Our target was the BRCT domain of DNA ligase from Coprothermobacter proteolyticus: SIEGPLKGLTFVFTGTLTSMSRGDAAKLVQSLGGKVASSVSKNVDYVVVGEDPGSKLDKAQKLGLTIIDEEAFLKMVKREHNG

We started from this antibody Fv: VH: EVQLVESGGGLVQPGGSLRLSCAASGFTFNISFINWVRQAPGKGLEWVGEIESLGRRVTTHYAESVKGRFTISRDDSKNSLYLQMNSLKTEDTAVYYCARDSSKTLYSGYKPSRDEPWGQGTTVTVSS VL: DIVMTQTPLSLSVTPGQPASISCKSSQSLLFPYLGNTLNWVLQKPGQSPQRLIYEASKRDSGVPDRFSGSGSGTDFTLKISRVEAEDVGVYYCMQDGKTSTFGQGTKLEIK

Modelled complex:
């Protein structure tokens, strides 16, 4: 696995991001050592919500997962990518 | 509704220590980006540091002028942040604000007001 | 630290006239996928600061459209198309790309 500041963290994306494609977001997370999952489970650390999110948001809320918006995600990865 | 209140300022001698508090109401710090910003008398704003909270992931960053002397911490039981200031210098004299970056609020499906609440500040005077 | 330099440091403007404030950074604030990490903040007399513009050009909620931000990389501008009495205060640019730094501030007064 890749060492990096997001090692051990699992992300799920839902909805449309305005700053980049979800594919680019996944590549960015992976380049920093994190993992991206396609579905919500208790093992997910962050659910990143863009515009018009689907059923993943409801499931994340029911599981009590940490949910952040796109701006919070970007600030997190900006700090880690540039630092 | 959403408020931040700073406290703990006072007069201290150079080399001394002081702890400022930032108490929140109307929100919690579990998903939050909070800055400490200061303003010396008659001067502009100067960023001091930040605490970035994303659930259990908490990171802090500091301005070079205070790195190694100031520490930001969080106490969830009191819904408060602290700025521990050590080895104080006369140039640390300022009004200290805590301020929330509203762009990092917990998702609600609605676009709430982009309030960036700042407290009224607490005054720190470092003088012999 | 990234140094932020504002010009001018003071403006006196007749109501209804435009105003323009320049901000230059010592390092590029443009990051791949993340855009320009430049903000504009206003401190009105006797008040706490408030953010007007984020990501160089995006207005915060409730900010009148007479305020506009532009620029990229190291050179940024805040423009007020028609200054009103309520616009009086000190304007700061602030970068939040790596850590955060404020410019020196530009005091806007009504002539």
């Amino acid at each position: 696995s890749i060492e990096g500041p997001l090692k051990g963290l699992t992300f799920v994306f839902t909805g449309t991001l305005t700053s980049m494609s979800r594919g680019d977001a996944a590549k960015l997370v992976q380049s920093l050592g994190g993992k991206v999952a396609s579905s919500v489970s208790k093992n997910v650390d962050y659910v990143v919500v863009g515009e018009d999110p689907g059923s993943k948001l409801d499931k994340a809320q029911k599981l009590g997962l940490t949910i952040i918006d796109e701006e919070a995600f970007l600030k997190m990865v900006k700090r880690e990518h540039n630092g | 509704e959403v408020q931040l209140v700073e406290s703990g300022g006072g007069l201290v001698q150079p080399g001394g220590s002081l702890r400022l508090s930032c108490a929140a109401s109307g929100f919690t710090f579990n998903i939050s980006f909070i800055n400490w910003v200061r303003q010396a008398p008659g001067k502009g704003l100067e960023w001091v540091g930040e605490i970035e909270s994303l659930g259990r992931r908490v990171t802090t960053h500091y301005a070079e002028s205070v790195k190694g002397r100031f520490t930001i911490s969080r106490d969830d039981s009191k819904n408060s942040l602290y700025l521990q200031m050590n080895s104080l210098k006369t140039e640390d004299t300022a009004v200290y604000y805590c301020a929330r970056d509203s762009s990092k609020t917990l998702y609600s499906g609605y676009k709430p007001s982009r309030d960036e609440p700042w407290g009224q500040g607490t005054t720190v005077t470092v003088s012999s | 630290d990234i140094v932020m330099t504002q010009t001018p440091l003071s403006l006196s403007v007749t109501p209804g006239q435009p105003a323009s404030i320049s901000c230059k950074s010592s390092q590029s604030l443009l990051f791949p996928y993340l855009g320009n990490t430049l903000n504009w903040v206003l401190q009105k007399p006797g008040q706490s600061p408030q953010r007007l513009i984020y990501e160089a050009s995006k207005r915060d909620s409730g900010v009148p459209d007479r305020f506009s931000g532009s620029g990229s990389g190291t050179d940024f501008t805040l423009k007020i198309s028609r200054v009103e009495a309520e616009d009086v205060g000190v304007y700061y640019c602030m970068q939040d790309g790596k850590t955060s730094t404020f410019g020196q501030g530009t005091k806007l007064e009504i002539k």

I'll number each chain sequentially, without an antibody scheme. Residues marked heavy or light are the binder's, and all others are the target's. The site centred on a helical stretch bearing Glu71, Lys75, Lys78 and Arg79, with nonpolar surface nearby at Tyr46, Val49 and Ile67. Every structure and effect on binding here was computed, and none was measured.

The first mutant combined light Phe31Gln and Lys98Glu. The phenylalanine, in CDR-L1, had rested against Asn82, and the lysine, in CDR-L3, had a backbone hydrogen bond to Arg79. In a word, the prediction was worse. No reliable pose emerged, so I couldn't blame either mutation, and the starting design remained the current lead.

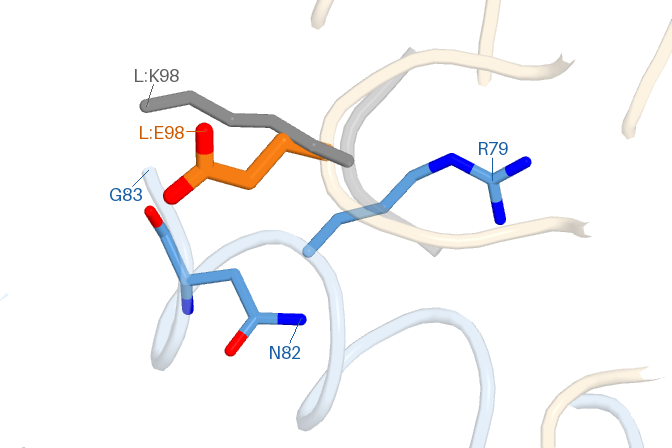
Light Lys98Glu is shown near Arg79, Asn82 and Gly83, with the old side chain gray, the new one orange and target residues blue. Each close-up shows one of several predicted models, with close polar atoms joined by dashes; the text counts only contacts that most of the models share.

Next came heavy Leu106Gln and Ser108Gly, at CDR-H3 positions without lasting target contact, plus light Leu34Met, where leucine had touched Leu74 and Lys78. This mutant was predicted to hold on more tightly, and became the current lead. The methionine lay against Lys78 and His81, and light Lys98 reached Gly83. A more flexible side chain or loop may have helped, but the three effects couldn't be separated.

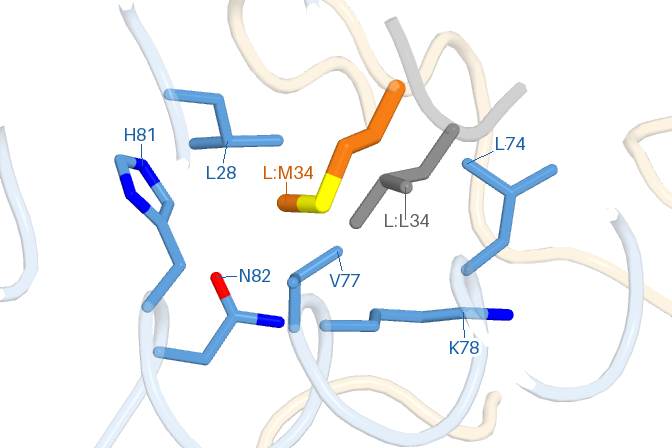
Light Leu34Met is shown with Leu74, Lys78 and His81.

Heavy Gly55Pro replaced a CDR-H2 glycine that grazed Thr66. Versus the current lead, it was predicted to be the weaker binder. Its placement was uncertain, but proline restricts the backbone and may have distorted the loop beside heavy Leu54.

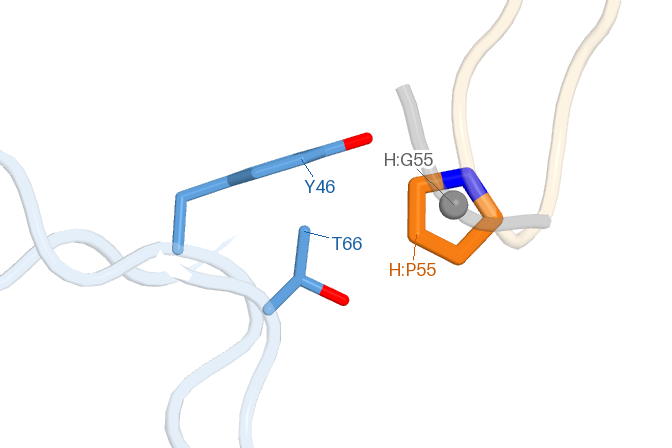
Heavy Gly55Pro is laid onto the earlier pose beside Tyr46 and Thr66.

Then came heavy Phe33Tyr and Leu54Pro with light Met34Gly. The phenylalanine had contacted Ala72 and Lys75, the leucine Tyr46 and Met76, and the methionine Lys78 and His81. The combination was predicted to be detrimental, and gave no dependable pose. Proline might have disrupted the leucine's backbone hydrogen bond to Tyr46, though any of the three could have contributed.

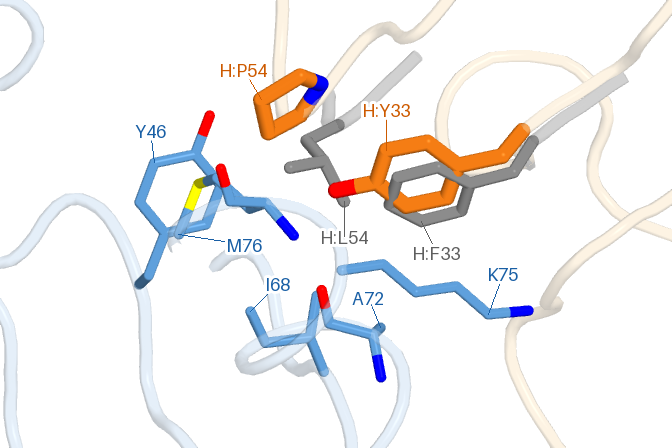
Heavy Leu54Pro and Phe33Tyr are laid onto the earlier pose near Tyr46, Ala72, Lys75 and Met76.

Heavy Ile34Val trimmed a CDR-H1 residue with no persistent target contact. It made the modelled binding better, and was kept. Valine also stayed off the target, but heavy Ser103 gained a hydrogen bond to Asp69. I suspect an indirect effect on how the loops sat.

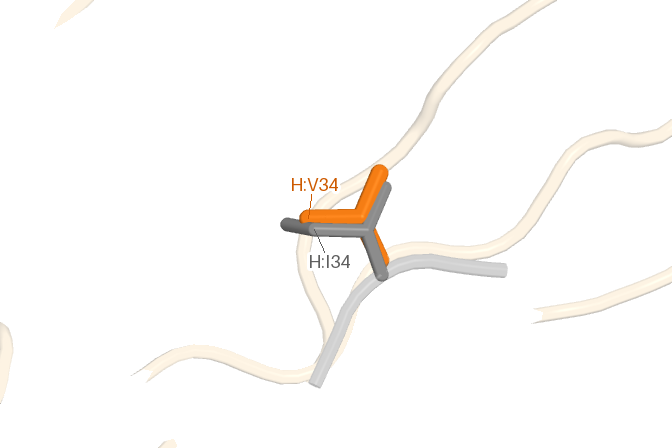
Heavy Ile34Val is shown with no target residue close enough to draw.

On that background, heavy Gly55Pro was tried again, with the glycine still brushing Thr66. I'd sum up the prediction as far worse. Again no pose could be trusted, which strengthened the suspicion that this loop couldn't accommodate proline.

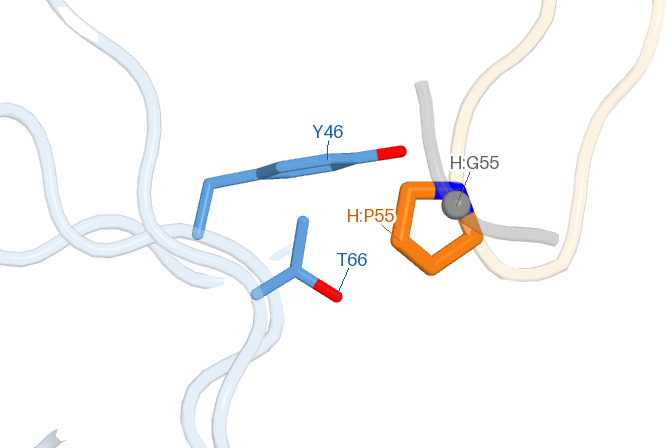
Heavy Gly55Pro is overlaid on the preceding lead's pose near Tyr46 and Thr66.

Heavy Phe33Val and light Tyr33Val replaced two aromatic rings, the former against Ala72 and Lys75, the latter against Met20 and Asp24. The binder was expected to grip far more loosely than the current lead. There was no clear pose, but short, branched valine probably couldn't cover the surface that one or both rings had.

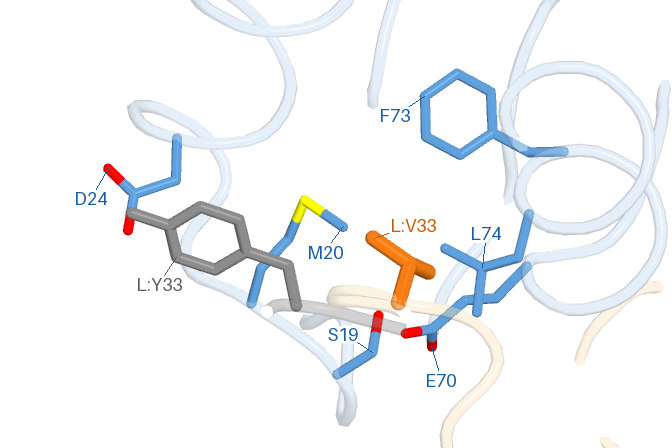
Light Tyr33Val is laid onto the earlier pose near Met20, Asp24 and Leu74.

Light Gly97Tyr and Lys98Tyr followed. The glycine had skimmed Lys78, Arg79 and Asn82, while the lysine had its backbone bond to Arg79. This mutant was predicted to be about as good a binder as the current lead, which stayed in place. Light Tyr97 only grazed Lys78, and light Tyr98 leaned on Asn82 while keeping the bond, as a backbone interaction allows. Heavy Ser103 lost Asp69, so gains and losses may have cancelled.

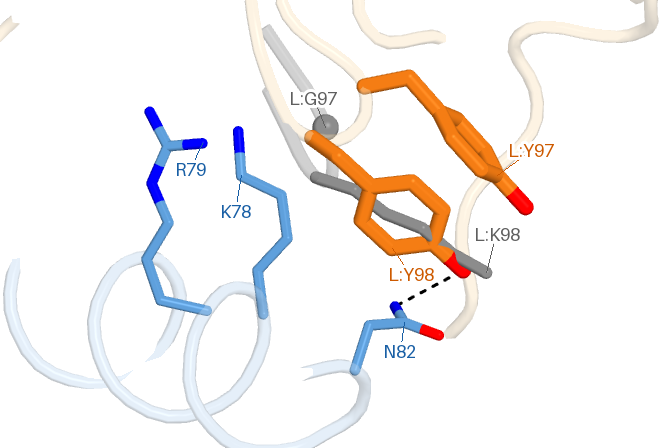
Light Gly97Tyr and Lys98Tyr are shown with Lys78, Arg79 and Asn82.

Light Phe31Leu changed a ring that by now made only glancing contact with Lys78. It was predicted to be strongly beneficial, and was carried forward. Leucine settled against His81, light Tyr33 reached Leu28, and light Thr99 gained a backbone bond to Arg79 as light Lys98 lost its own. The smaller nonpolar side chain probably let the light chain seat more snugly.

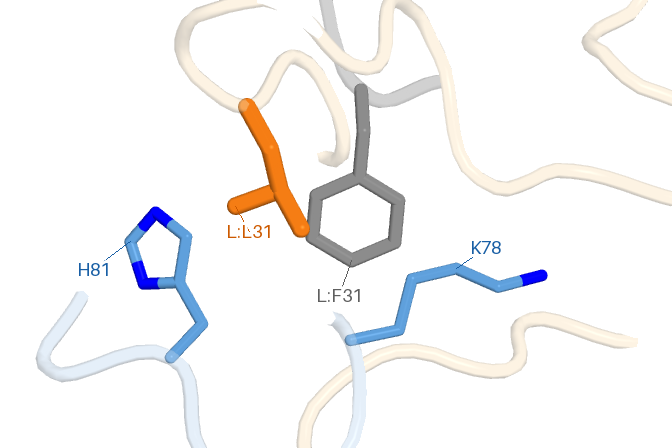
Light Phe31Leu is shown with Lys78 and His81.

Heavy Tyr107Val was paired with light Gly97Glu. The tyrosine had covered Val49, Leu57, Ile67, Ile68 and Asp69, bonding backbone to backbone with Asp69, and the glycine had a backbone bond to Arg79. The pair made computed binding much worse. Valine scarcely reached Ile67, and glutamate merely brushed Lys78 and Arg79. Uncovering the nonpolar patch seemed a likely cause, though the lost Arg79 bond could also have mattered.

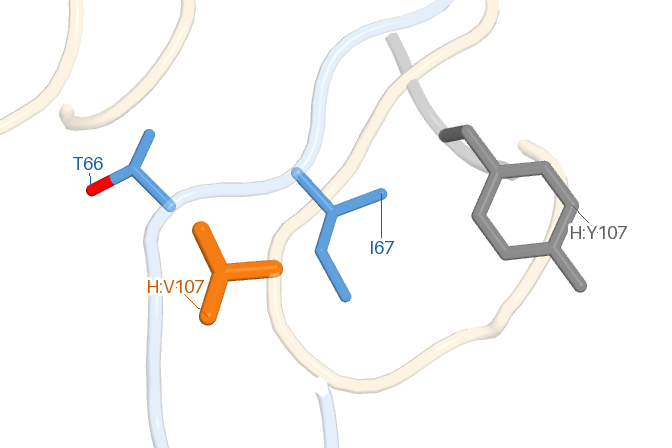
Heavy Tyr107Val is shown near Thr66 and Ile67, with the old binder laid onto the new pose.

Heavy Ser102Ala came with light Met34Leu, a return to the starting residue. The serine had grazed Glu71, and the methionine had touched Leu28, Val77, Lys78 and His81. My word for this prediction would be better, and both mutations entered the current lead. Alanine made no stable contact, and leucine kept all but His81. Nearby in CDR-H3, heavy Ser103 bonded to Glu71 and heavy Lys104 met Ala72, so a loop adjustment may have outweighed bringing that lysine near the like-charged Lys75.

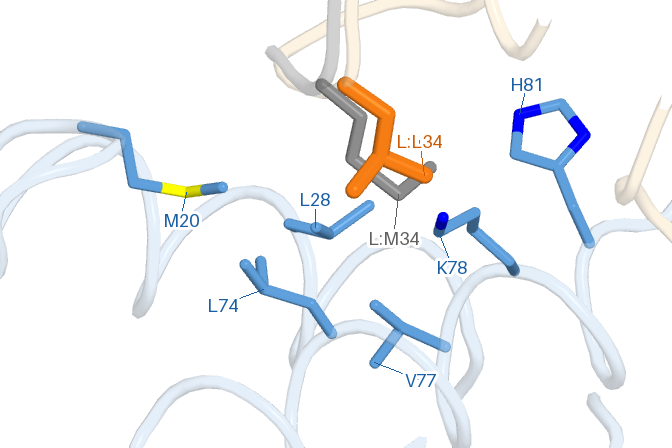
Light Met34Leu is shown with Leu28, Val77, Lys78 and His81.

Light Lys98Leu replaced a lysine now only fleetingly touching Lys78, Arg79 and His81. The predicted hold was far looser. Leucine lay against Arg79 and made a backbone bond to it, but the pose shifted: heavy Lys111 lost its salt bridge to Asp69, and light Leu31 left His81. The local gain apparently cost more elsewhere.

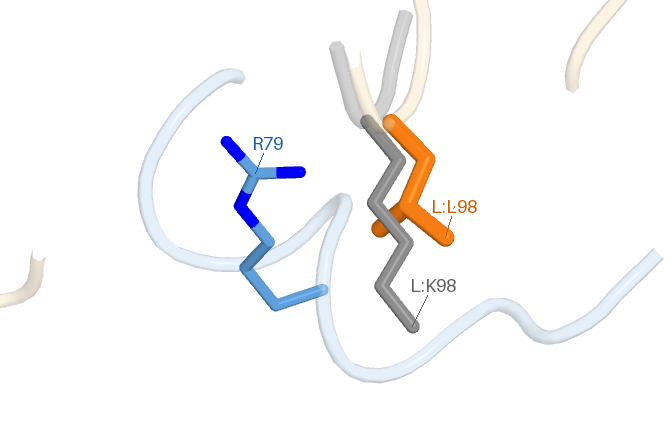
Light Lys98Leu is shown beside Arg79, with the old binder laid onto the new pose.

Light Leu31Phe put the ring back where leucine had contacted His81. Against the current lead, this was modelled as a much weaker binder. Phenylalanine met Lys78 and Asn82 instead, while heavy Glu50 lost its salt bridge to Lys75 and heavy Ser103 its bond to Glu71. Extra bulk here seemed to unsettle the heavy chain too.

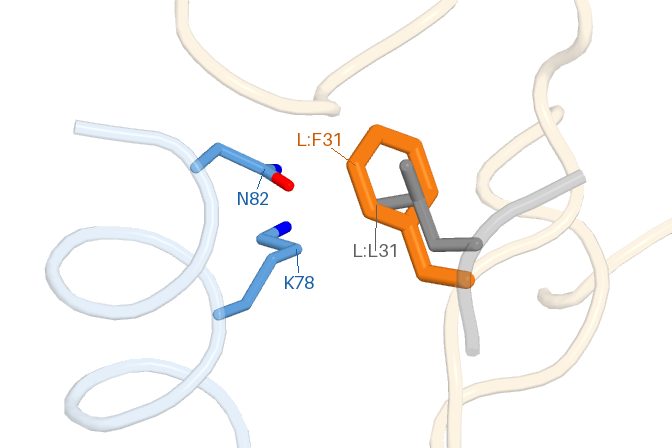
Light Leu31Phe is shown near Lys78 and Asn82, with the old binder laid onto the new pose.

Another mutant joined heavy Ser103Lys to light Leu31Phe and Asp96Asn. The serine had bonded to Glu71, the leucine had touched His81, and the aspartate had formed a salt bridge with Lys78. The set was predicted to be highly detrimental, and yielded no convincing pose. The phenylalanine alone might explain that, although removing the charge facing Lys78 could have added to it.

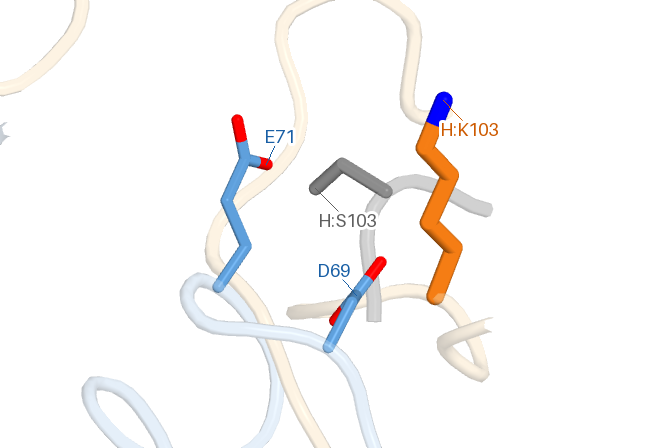
Heavy Ser103Lys is laid onto the earlier pose near Asp69 and Glu71.

Heavy Phe33Tyr, now alone, added a hydroxyl to the ring resting on Ala72 and Lys75. It made predicted binding far worse. Tyrosine kept both contacts and even bonded to the backbones of Ala72 and Met76, but heavy Ser103 lost Glu71 and heavy Lys104 lost Ala72. Accommodating the hydroxyl may have displaced CDR-H3.

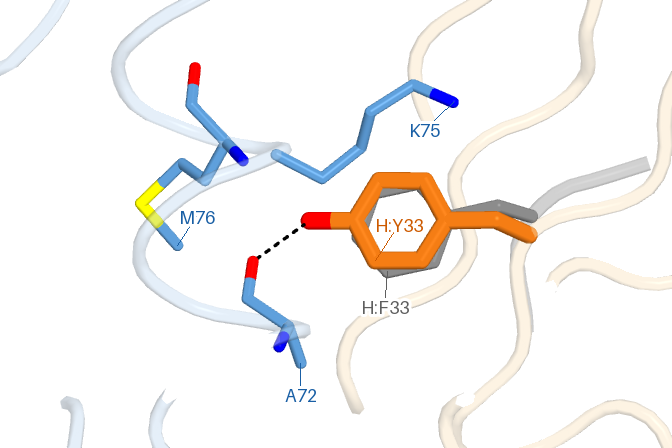
Heavy Phe33Tyr is shown with Ala72, Lys75 and Met76.

Heavy Arg57Tyr came with heavy Gln106Ser. The arginine had a salt bridge to Glu80, a hydrogen bond to the Pro5 backbone and contact with Leu9, whereas the glutamine just brushed Ile67. In short, the prediction was far worse. With no trustworthy pose, I could only infer that losing arginine's charge and reach was the larger problem.

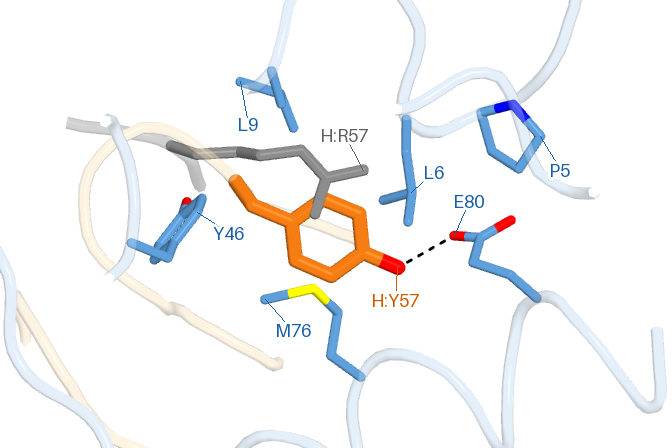
Heavy Arg57Tyr is shown with Pro5, Leu9 and Glu80.

The best design overall carried heavy Ile34Val, Ser102Ala, Leu106Gln and Ser108Gly, plus light Phe31Leu, and was predicted to bind far better than the start: VH: EVQLVESGGGLVQPGGSLRLSCAASGFTFNISFVNWVRQAPGKGLEWVGEIESLGRRVTTHYAESVKGRFTISRDDSKNSLYLQMNSLKTEDTAVYYCARDASKTQYGGYKPSRDEPWGQGTTVTVSS VL: DIVMTQTPLSLSVTPGQPASISCKSSQSLLLPYLGNTLNWVLQKPGQSPQRLIYEASKRDSGVPDRFSGSGSGTDFTLKISRVEAEDVGVYYCMQDGKTSTFGQGTKLEIK

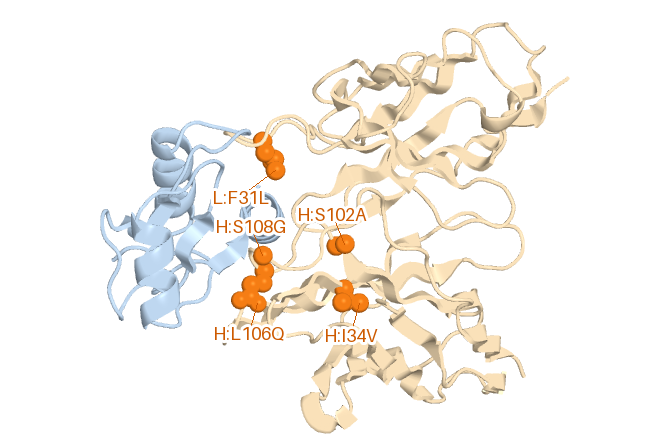
The final complex is shown with the target pale blue, the binder pale orange and side chains that differ from the start as orange spheres.

So what did this target want? The predictions favored complementary charges: acidic heavy Glu50 facing Lys75 and Arg79, light Asp96 facing Lys78, and basic heavy Arg56, Arg57 and Lys111 facing the target's Asp45, Glu80 and Asp69. They favored aromatic rings at heavy Phe33, heavy Tyr107 and light Tyr33, and leucines at heavy 54 and light 34, though most of these were tested only in combination. The clearest gain came from leucine rather than phenylalanine at light 31, against His81. Hydrogen bonds from heavy Ser103 to Glu71 and from CDR-L3 to Arg79 rounded out the interface.

The predictions argued against proline at heavy 55, tyrosine at heavy 33 and leucine at light 98. Those last two added local contacts while others disappeared, so the favored side chains were those that suited the whole interface.